# An antibody Fv against V-type ATP synthase subunit F

A proline set within a helix marks this site on V-type ATP synthase subunit F from a Thermoprotei archaeon, with nonpolar side chains and lysines around it. All structures and outcomes here are computed predictions, with no affinity measurements behind them.

Target: MNIIAVGKGHAVESLKLLGFDVCKVRELSEEEAMKVCEKALEAKAIVIEEEVYKAFKHKINPVTSGMKNPPVLIVVPSIEIRETSRLKELYSLLSQAVGVKLRWVK

Starting Fv: VH: DVQLQESGPGLVKPSQSLSLTCSVTGYSITNGDNWNWIRQFPGNKLEWMGYIDDDGDTYYNPSLKNRVSITRDTSKNQFFLKLNSVTAEDTARYYCTRVKNGQSYWGQGTLVTVSA VL: DIVMTQSQKFMSTSVGDRVSITCKASQNIIKFVAWYQQKPGQSPKLLIYSATYRFTGVPDRFTGSGSGTDFTLTINNMKSEDLADYFCQQTFTFPFTFGAGTKLELK

Co-folded model of the target and the binder:
């Protein structure tokens, strides 16, 4: 099972300790967007920062919409250390999830 | 069963706008999936025009150069195509489609002729 | 734009034959190709999506293969009802583009 966290935030790498596969994005470039899409091919779920999603949605959406079993896509405002407990709880739920679209509730 | 049905005028004059409706039954257009318009020219060439997703975000073929607009009315479970400034080259059979996890479901298509 | 090339516009075949229709993408599209069948007067019908998955109700004599840039739709044990136009489409990146089609004809 592969649950991916995608973000620019400095804390994103620490999410590996919670079980996430991590894709830290340094720039909002096509090369980085393709890297996210490649990870999406094997992912059960993607938790992605809103700024990154907006920049990459033109590449992510056609790929995931064409998959037989697309990952659950969850757009969050940010991935920061103070969100760790909510993200751990989300990871646990996603480990059992079926493919549905979820929204981050503030 | 989910069904898609295209409707609209079959004849449009050059320089006017083409407007089509896709009526969807058996599934809510806000409940997922991508809602597309695809056209097929005389000679069978197929062209993807764009889609509106379940959140209402739109994506268009750049070849249409902002002439295309896709909108929806969720209360009627319909989505719409508007193509501005048509010419005879826009004569085609227009299809609406639903795409779910790589699987596409097609309407019957409606012929639109652009002629003076 | 990604160009999808079906190099043969027409293919002559006989009932019972194994027929292979090819489609080449102008860049790597991984497995994001769909195959459609269209008979006269009908809308296109999805046969294969994601290169290899058969759509519901499609007979198992239709198989898809390939990855990267080269894709093949194979019809084993060709039947008369399989005489149609066949189109590939890439679904990897916008705009989604179609091949020009291959028409199967009887010899």
């Amino acid at each position: 099972m592969n649950i991916i966290a995608v973000g620019k935030g400095h804390a994103v790498e620490s999410l590996k300790l919670l079980g996430f596969d991590v894709c830290k994005v340094r720039e909002l470039s096509e090369e980085e967007a393709m890297k996210v899409c490649e990870k999406a091919l094997e992912a059960k779920a993607i938790v992605i920062e809103e700024e990154v999603y907006k920049a990459f949605k033109h590449k992510i959406n056609p790929v995931t919409s064409g998959m037989k079993n697309p990952p659950v896509l969850i757009v969050v405002p940010s991935i920061e250390i103070r969100e760790t407990s909510r993200l751990k709880e989300l990871y646990s739920l996603l480990s059992q999830a079926v493919g549905v679209k979820l929204r981050w509730v503030k | 069963d989910v069904q898609l049905q295209e409707s609209g005028p079959g004849l449009v004059k050059p320089s006017q706008s083409l407007s089509l409706t896709c009526s969807v039954t058996g599934y809510s257009i806000t409940n997922g999936d991508n809602w597309n318009w695809i056209r097929q020219f005389p000679g069978n060439k197929l062209e993807w025009m764009g889609y509106i997703d379940d959140d209402g975000d739109t994506y268009y073929n750049p070849s249409l150069k902002n002439r295309v607009s896709i909108t929806r009315d969720t209360s009627k479970n319909q989505f719409f195509l508007k193509l501005n400034s048509v010419t005879a080259e826009d004569t085609a059979r227009y299809y609406c489609t639903r795409v779910k996890n790589g699987q596409s479901y097609w309407g019957q298509g409606t012929l639109v002729t652009v002629s003076a | 734009d990604i160009v999808m090339t079906q190099s043969q516009k027409f293919m002559s075949t006989s009932v019972g034959d194994r027929v292979s229709i090819t489609c080449k993408a102008s860049q790597n599209i991984i497995k994001f190709v769909a195959w459609y069948q269209q008979k006269p007067g009908q809308s296109p019908k999805l046969l294969i999506y994601s290169a290899t998955y058969r759509f519901t109700g499609v007979p198992d004599r239709f198989t898809g293969s390939g990855s990267g840039t080269d894709f093949t739709l194979t019809i084993n044990n060709m039947k008369s009802e399989d005489l149609a136009d066949y189109f590939c489409q890439q679904t990897f990146t916008f705009p989604f583009t179609f091949g020009a089609g291959t028409k199967l004809e009887l010899k």

Binder residues carry H: (heavy chain) or L: (light chain), and target residues have no prefix. Numbering is sequential along each chain and follows no antibody scheme. Each design is built on and compared with the reference, the best so far, beginning with the starting Fv.

## Design 1: H:Y51M + H:D55S + L:Y53R + L:F92W

H:Y51 grazes N61 and P62, H:D55 pairs with R103, L:Y53 lies against K68, and L:F92 covers M34, K59 and V63. The design ranks far lower. No reliable pose emerges; losing an acid and placing arginine beside K68 may both hurt.

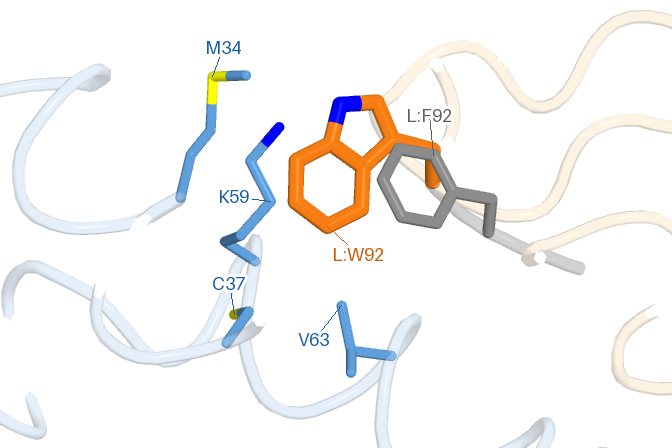
L:F92W, old side chain gray and new orange, with target residues M34, C37, K59 and V63 in blue. Each close-up shows one of several predicted models, with close polar atoms joined by dashes; a bond that most other predictions lack is treated as absent in the text.

## Design 2: H:D54L + H:D55I + H:Y59L + L:F94S

H:D54 has no steady partner, H:D55 pairs with R103, H:Y59 hydrogen-bonds to N61, and L:F94 meets H58 and P62. The swaps are computed to be strongly unfavorable. The pose is uncertain, perhaps because polar contacts and nonpolar packing are removed together.

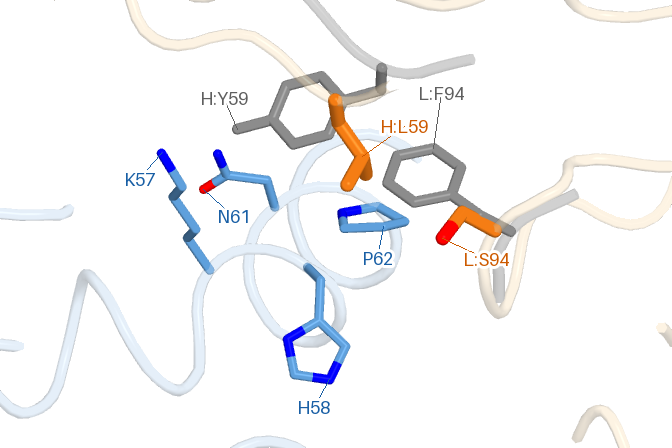
H:Y59L and L:F94S near K57, H58, N61 and P62.

## Design 3: L:F92Y + L:F96Y

In CDR-L3, L:F92 covers M34, K59 and V63, while L:F96 rests on P62. Predicted binding is much weaker. Without a dependable pose, the contacts cannot explain the cost of these hydroxyls.

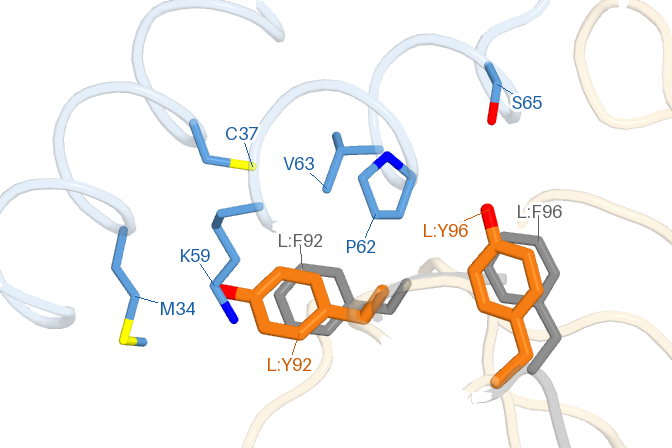
L:F92Y and L:F96Y near M34, K59, P62, V63 and S65.

## Design 4: L:K31F + L:F96Y

L:K31 makes no lasting contact, and L:F96 sits on P62. This pair ranks far lower and has no settled pose. It shares L:F96Y with design 3, but neither isolates that swap.

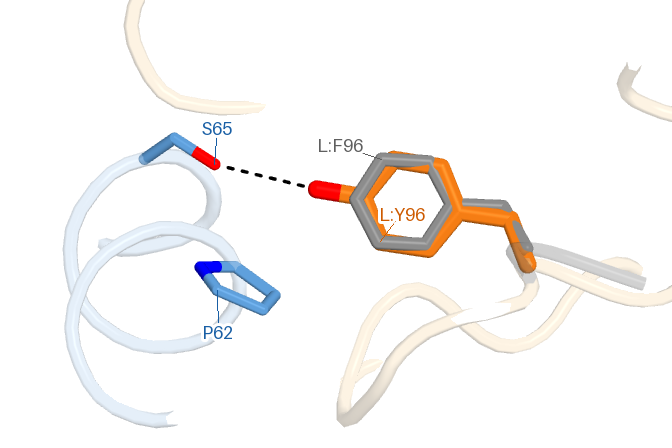
L:F96Y beside P62 and S65.

## Design 5: H:D55R + H:Y59R + L:S50D + L:F96D

H:D55 pairs with R103, H:Y59 bonds to N61, L:S50 bonds to the G66 backbone, and L:F96 touches P62. The set is predicted to be severely deleterious. Its placement is unresolved; arginines near a basic patch and a carboxylate against proline are plausible liabilities.

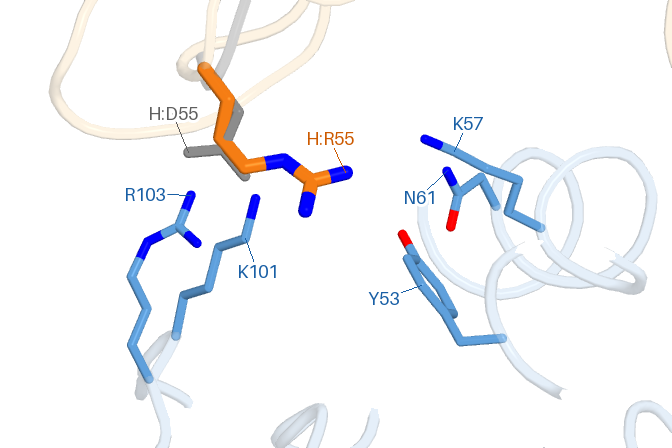
H:D55R, laid onto the reference pose, near K57, N61, K101 and R103.

## Design 6: H:D54Y + L:F92D

H:D54 lacks a regular partner, whereas L:F92 contacts M34, K59 and V63. The result ranks far below the reference. No trustworthy pose appears, possibly because aspartate is costly to bury against methionine and valine.

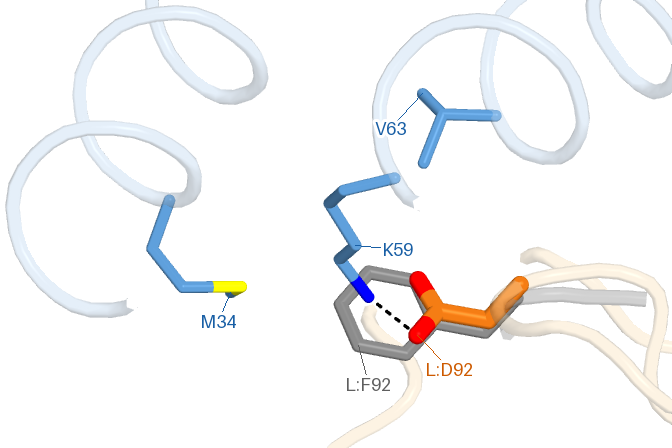
L:F92D beside M34, K59 and V63.

## Design 7: H:D54N + H:D57Q + L:Y49R + L:F94L

H:D54 has no stable contact, H:D57 pairs with K57, framework residue L:Y49 lies against K68, and L:F94 meets H58 and P62. The combination is computed to be highly unfavorable. The binding mode is unclear, though a lost salt bridge and repulsion from K68 could contribute.

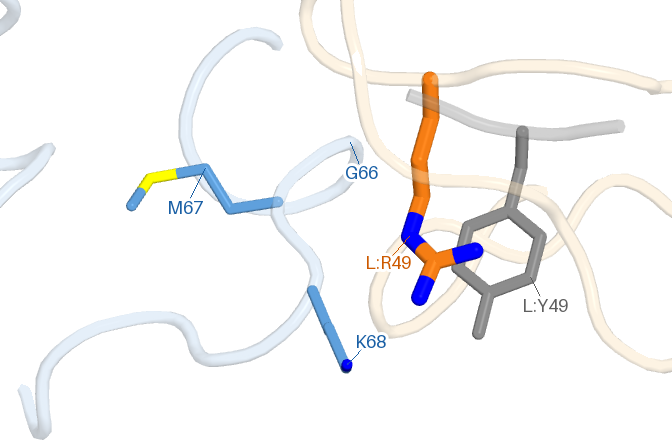
L:Y49R near G66, M67 and K68.

## Design 8: L:F32L + L:F94L

L:F32 spans L41, V63, G66 and M67, and L:F94 touches H58 and P62. The design ranks higher and becomes the reference.

L:L32 keeps V63 and G66, and L:L94 keeps P62. Elsewhere, H:D53 and H:D55 gain salt bridges to K57, and L:S50 bonds to the K68 backbone, while H:Y59 loses its N61 bond and H:N101 leaves K68. The smaller, still nonpolar side chains may let the Fv settle into better polar contacts.

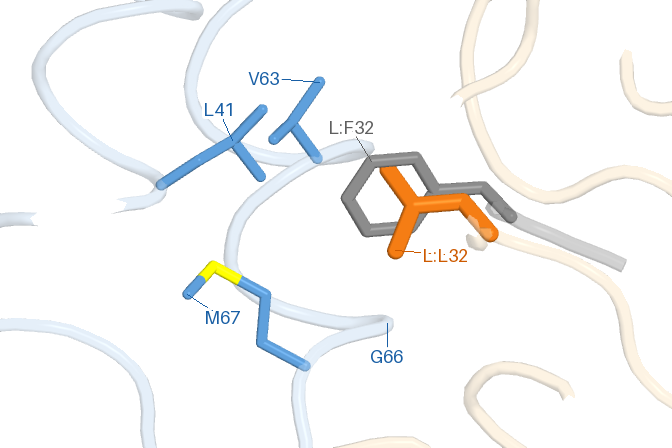
L:F32L among L41, V63, G66 and M67.

## Design 9: H:Y59K + L:L32A + L:F92Y + L:T93K

H:Y59 now rests on H58, and L:L32 on V63 and G66. L:F92 covers M34, K59 and V63, and both its backbone and L:T93 hydrogen-bond to K59. The design is predicted to bind far more weakly. No clear pose forms; added lysines near a basic surface may be responsible, along with reduced packing from alanine.

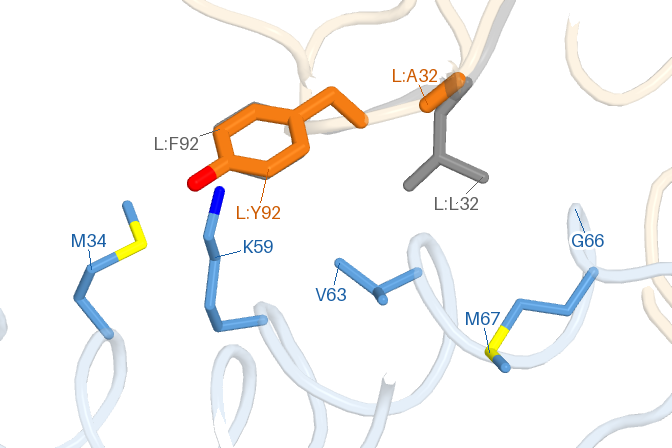
L:F92Y and L:L32A, laid onto the reference pose, near M34, K59, V63 and G66.

## Design 10: H:D57T + H:Y59M

H:D57 forms a salt bridge with K57, and H:Y59 leans on H58. The pair ranks lower. Threonine hydrogen-bonds to K57 and methionine retains H58, but L:L32 loses G66. A neutral hydrogen bond may be a poor substitute for the charge pair.

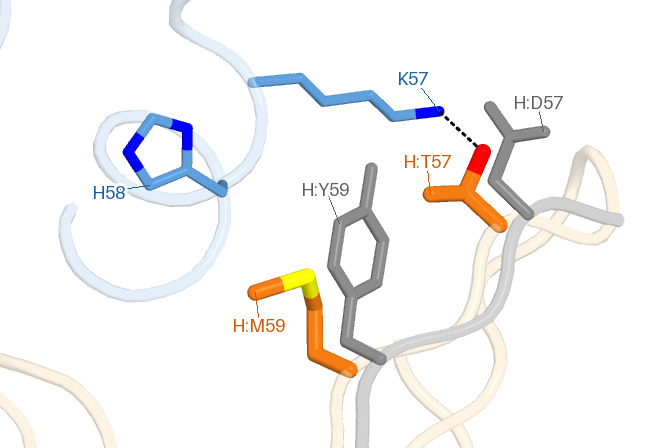
H:Y59M and H:D57T beside K57 and H58.

## Design 11: H:G102L + L:L94T

H:G102 bonds backbone to backbone with S65, and L:L94 touches P62. These swaps are predicted to be strongly deleterious, leaving the pose undetermined. Leucine may crowd the close backbone approach, while threonine offers P62 less nonpolar surface.

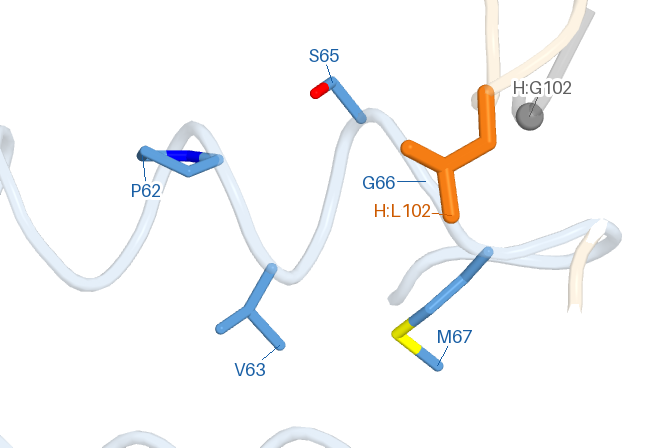
H:G102L, laid onto the reference pose, near P62, S65 and G66.

## Design 12: H:D53Q + H:D57W + H:N101F + L:L94M

H:D53 and H:D57 pair with K57, H:N101 touches P70 and shares a backbone bond with S65, and L:L94 meets P62. The design ranks far lower, without a credible pose. Stripping acids from around K57 is a likely contributor.

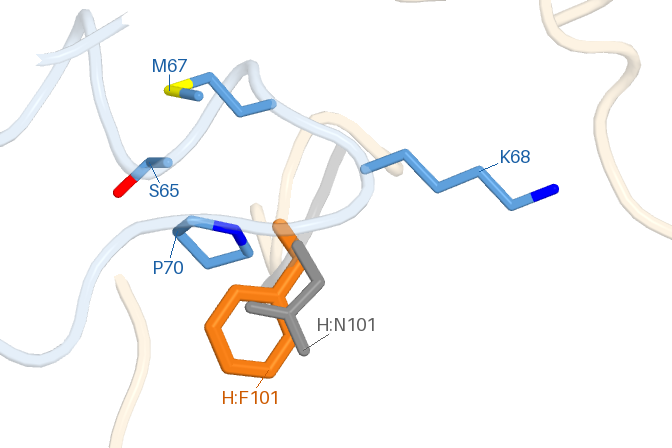
H:N101F near S65, M67, K68 and P70.

## Design 13: H:D57A + L:S50V

H:D57 pairs with K57, and L:S50 hydrogen-bonds to the G66 and K68 backbones. Binding is predicted to be much weaker. The model finds no firm placement, plausibly because neither new side chain can make those polar contacts.

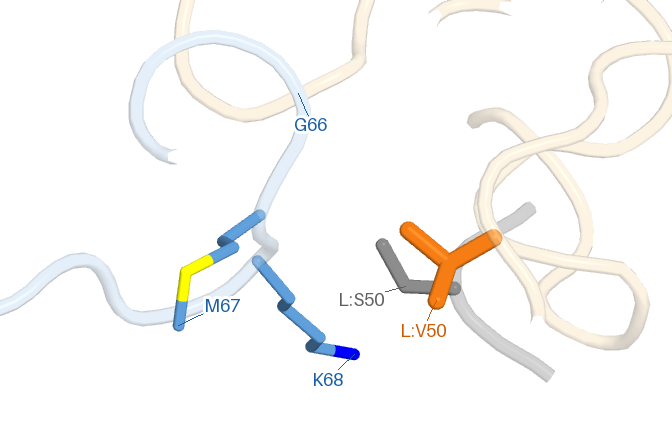
L:S50V beside G66, M67 and K68.

## Design 14: H:D55N + H:G102E

H:D55 pairs with K57, and H:G102 bonds to the S65 backbone. The change is computed to be unfavorable. Glutamate reaches K68 for a salt bridge, but asparagine only brushes K57 and L:F92 loses V63. The new charge pair apparently fails to repay the lost contacts.

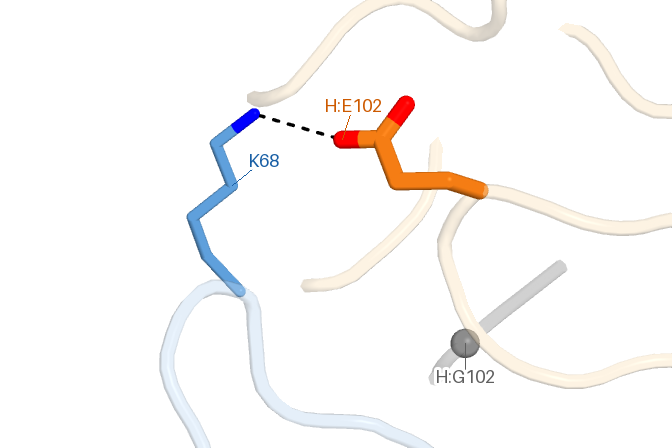
H:G102E beside K68, with the old binder laid onto the new pose.

## Design 15: L:I30F + L:F92Y + L:T93V + L:F96Y

L:I30 touches L41, and L:F96 touches P62. L:F92 covers M34, K59 and V63, with its backbone and L:T93 bonding to K59. The set is predicted to be beneficial and becomes the reference.

L:F30 reaches E38 as well as L41, L:Y96 adds a hydrogen bond to the P62 backbone, and H:Y59 gains P62. L:Y92 keeps M34 and V63, and L:V93 skims M34, but both let go of K59. L:L32 loses V63 and G66, and H:N101 loses its S65 bond.

The wider packing and new hydrogen bond may outweigh these losses. The same tyrosines rank far lower in design 3, so their value seems to depend on their neighbors, perhaps the leucines from design 8 or the accompanying swaps here.

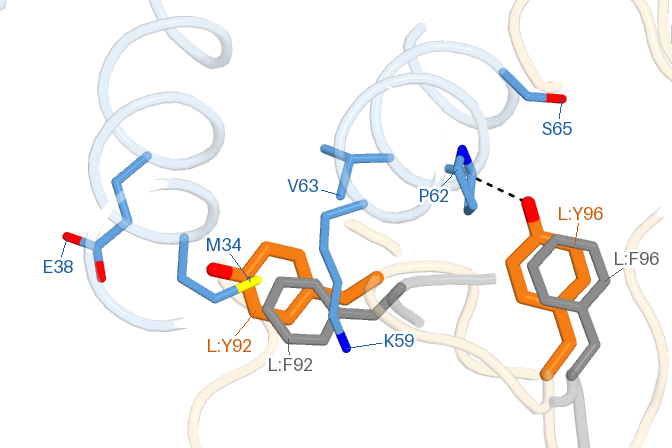
L:F92Y and L:F96Y near M34, E38, K59, P62, V63 and S65.

## Design 16: H:Q103K + L:F30I + L:Y92F + L:Y96F

H:Q103 has no steady contact. L:F30 meets E38 and L41, L:Y92 meets M34 and V63, and L:Y96 packs against and bonds to P62. This partial reversal ranks lower.

H:K103 finds no partner. The E38 contact, the P62 hydrogen bond and H:Y59's packing against P62 disappear, although H:N101 regains S65 and L:L32 regains V63. This suggests that the reverted residues help as a group, without singling one out.

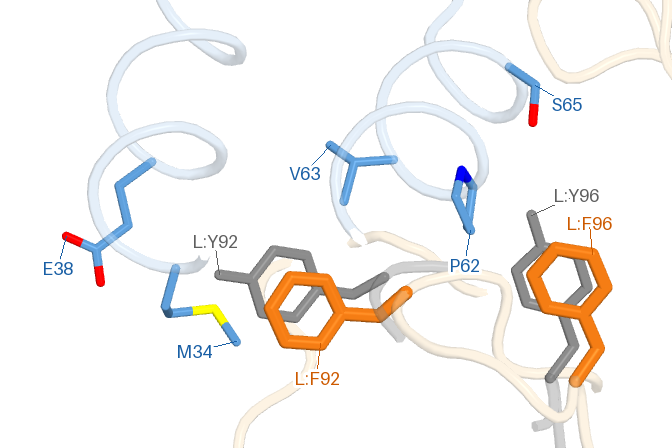
L:Y92F and L:Y96F near M34, E38, P62, V63 and S65.

## Design 17: L:K31F + L:Y53E

L:K31 lacks a consistent partner, and L:Y53 lies along K68. The design is predicted to bind more tightly and is carried forward.

L:F31 packs against L41 and M67, L:E53 keeps the K68 packing while adding a salt bridge, and L:L32 recovers G66. Nonpolar burial and charge pairing could both contribute. L:K31F also appears in the far weaker-ranked design 4, so it is no guarantee of a gain.

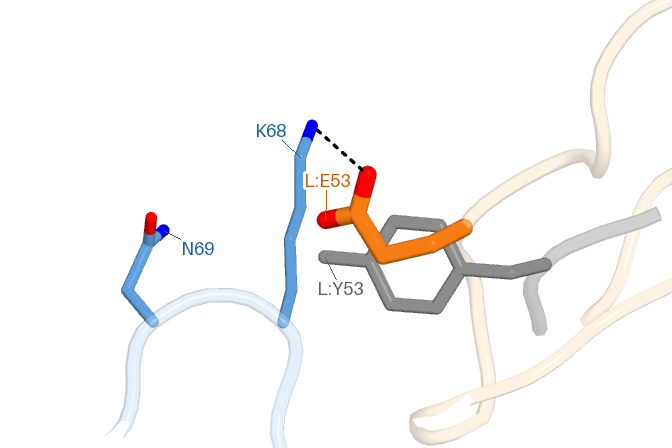
L:Y53E beside K68 and N69.

## The final Fv

Design 17 is the overall best and ranks far higher than the start, with a confidently predicted interface. Its heavy chain is unchanged, and it carries L:I30F + L:K31F + L:F32L + L:Y53E + L:F92Y + L:T93V + L:F94L + L:F96Y.

Final sequence: VH: DVQLQESGPGLVKPSQSLSLTCSVTGYSITNGDNWNWIRQFPGNKLEWMGYIDDDGDTYYNPSLKNRVSITRDTSKNQFFLKLNSVTAEDTARYYCTRVKNGQSYWGQGTLVTVSA VL: DIVMTQSQKFMSTSVGDRVSITCKASQNIFFLVAWYQQKPGQSPKLLIYSATERFTGVPDRFTGSGSGTDFTLTINNMKSEDLADYFCQQTYVLPYTFGAGTKLELK

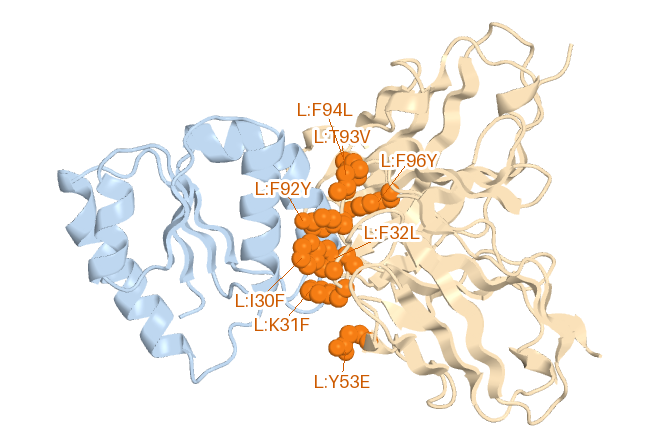
The final complex, target pale blue and binder pale orange, with side chains that differ from the start as orange spheres.

## What this target wants

The predictions favor acids facing the lysines: H:D53, H:D55 and H:D57 around K57, and L:E53 alongside L:Y49 at K68. They favor small residues near the target backbone, with H:G102 at S65 and L:S50 at G66 and K68.

The nonpolar surface is best matched by phenylalanines L:F30 and L:F31 and the smaller L:L32 around L41, with L:Y92 over M34 and V63. P62 is enclosed by L:L94 and the tyrosines H:Y51, H:Y59 and L:Y96, while H:N34 hydrogen-bonds to neighboring N61 and S65.

The predictions disfavor designs that remove the acids at K57, add positive charge near the lysines, or put aspartate on the nonpolar patches. Every swap is tested in company, so these preferences apply to combinations, and a residue that fares poorly in one setting can be worth retrying once its neighbors change.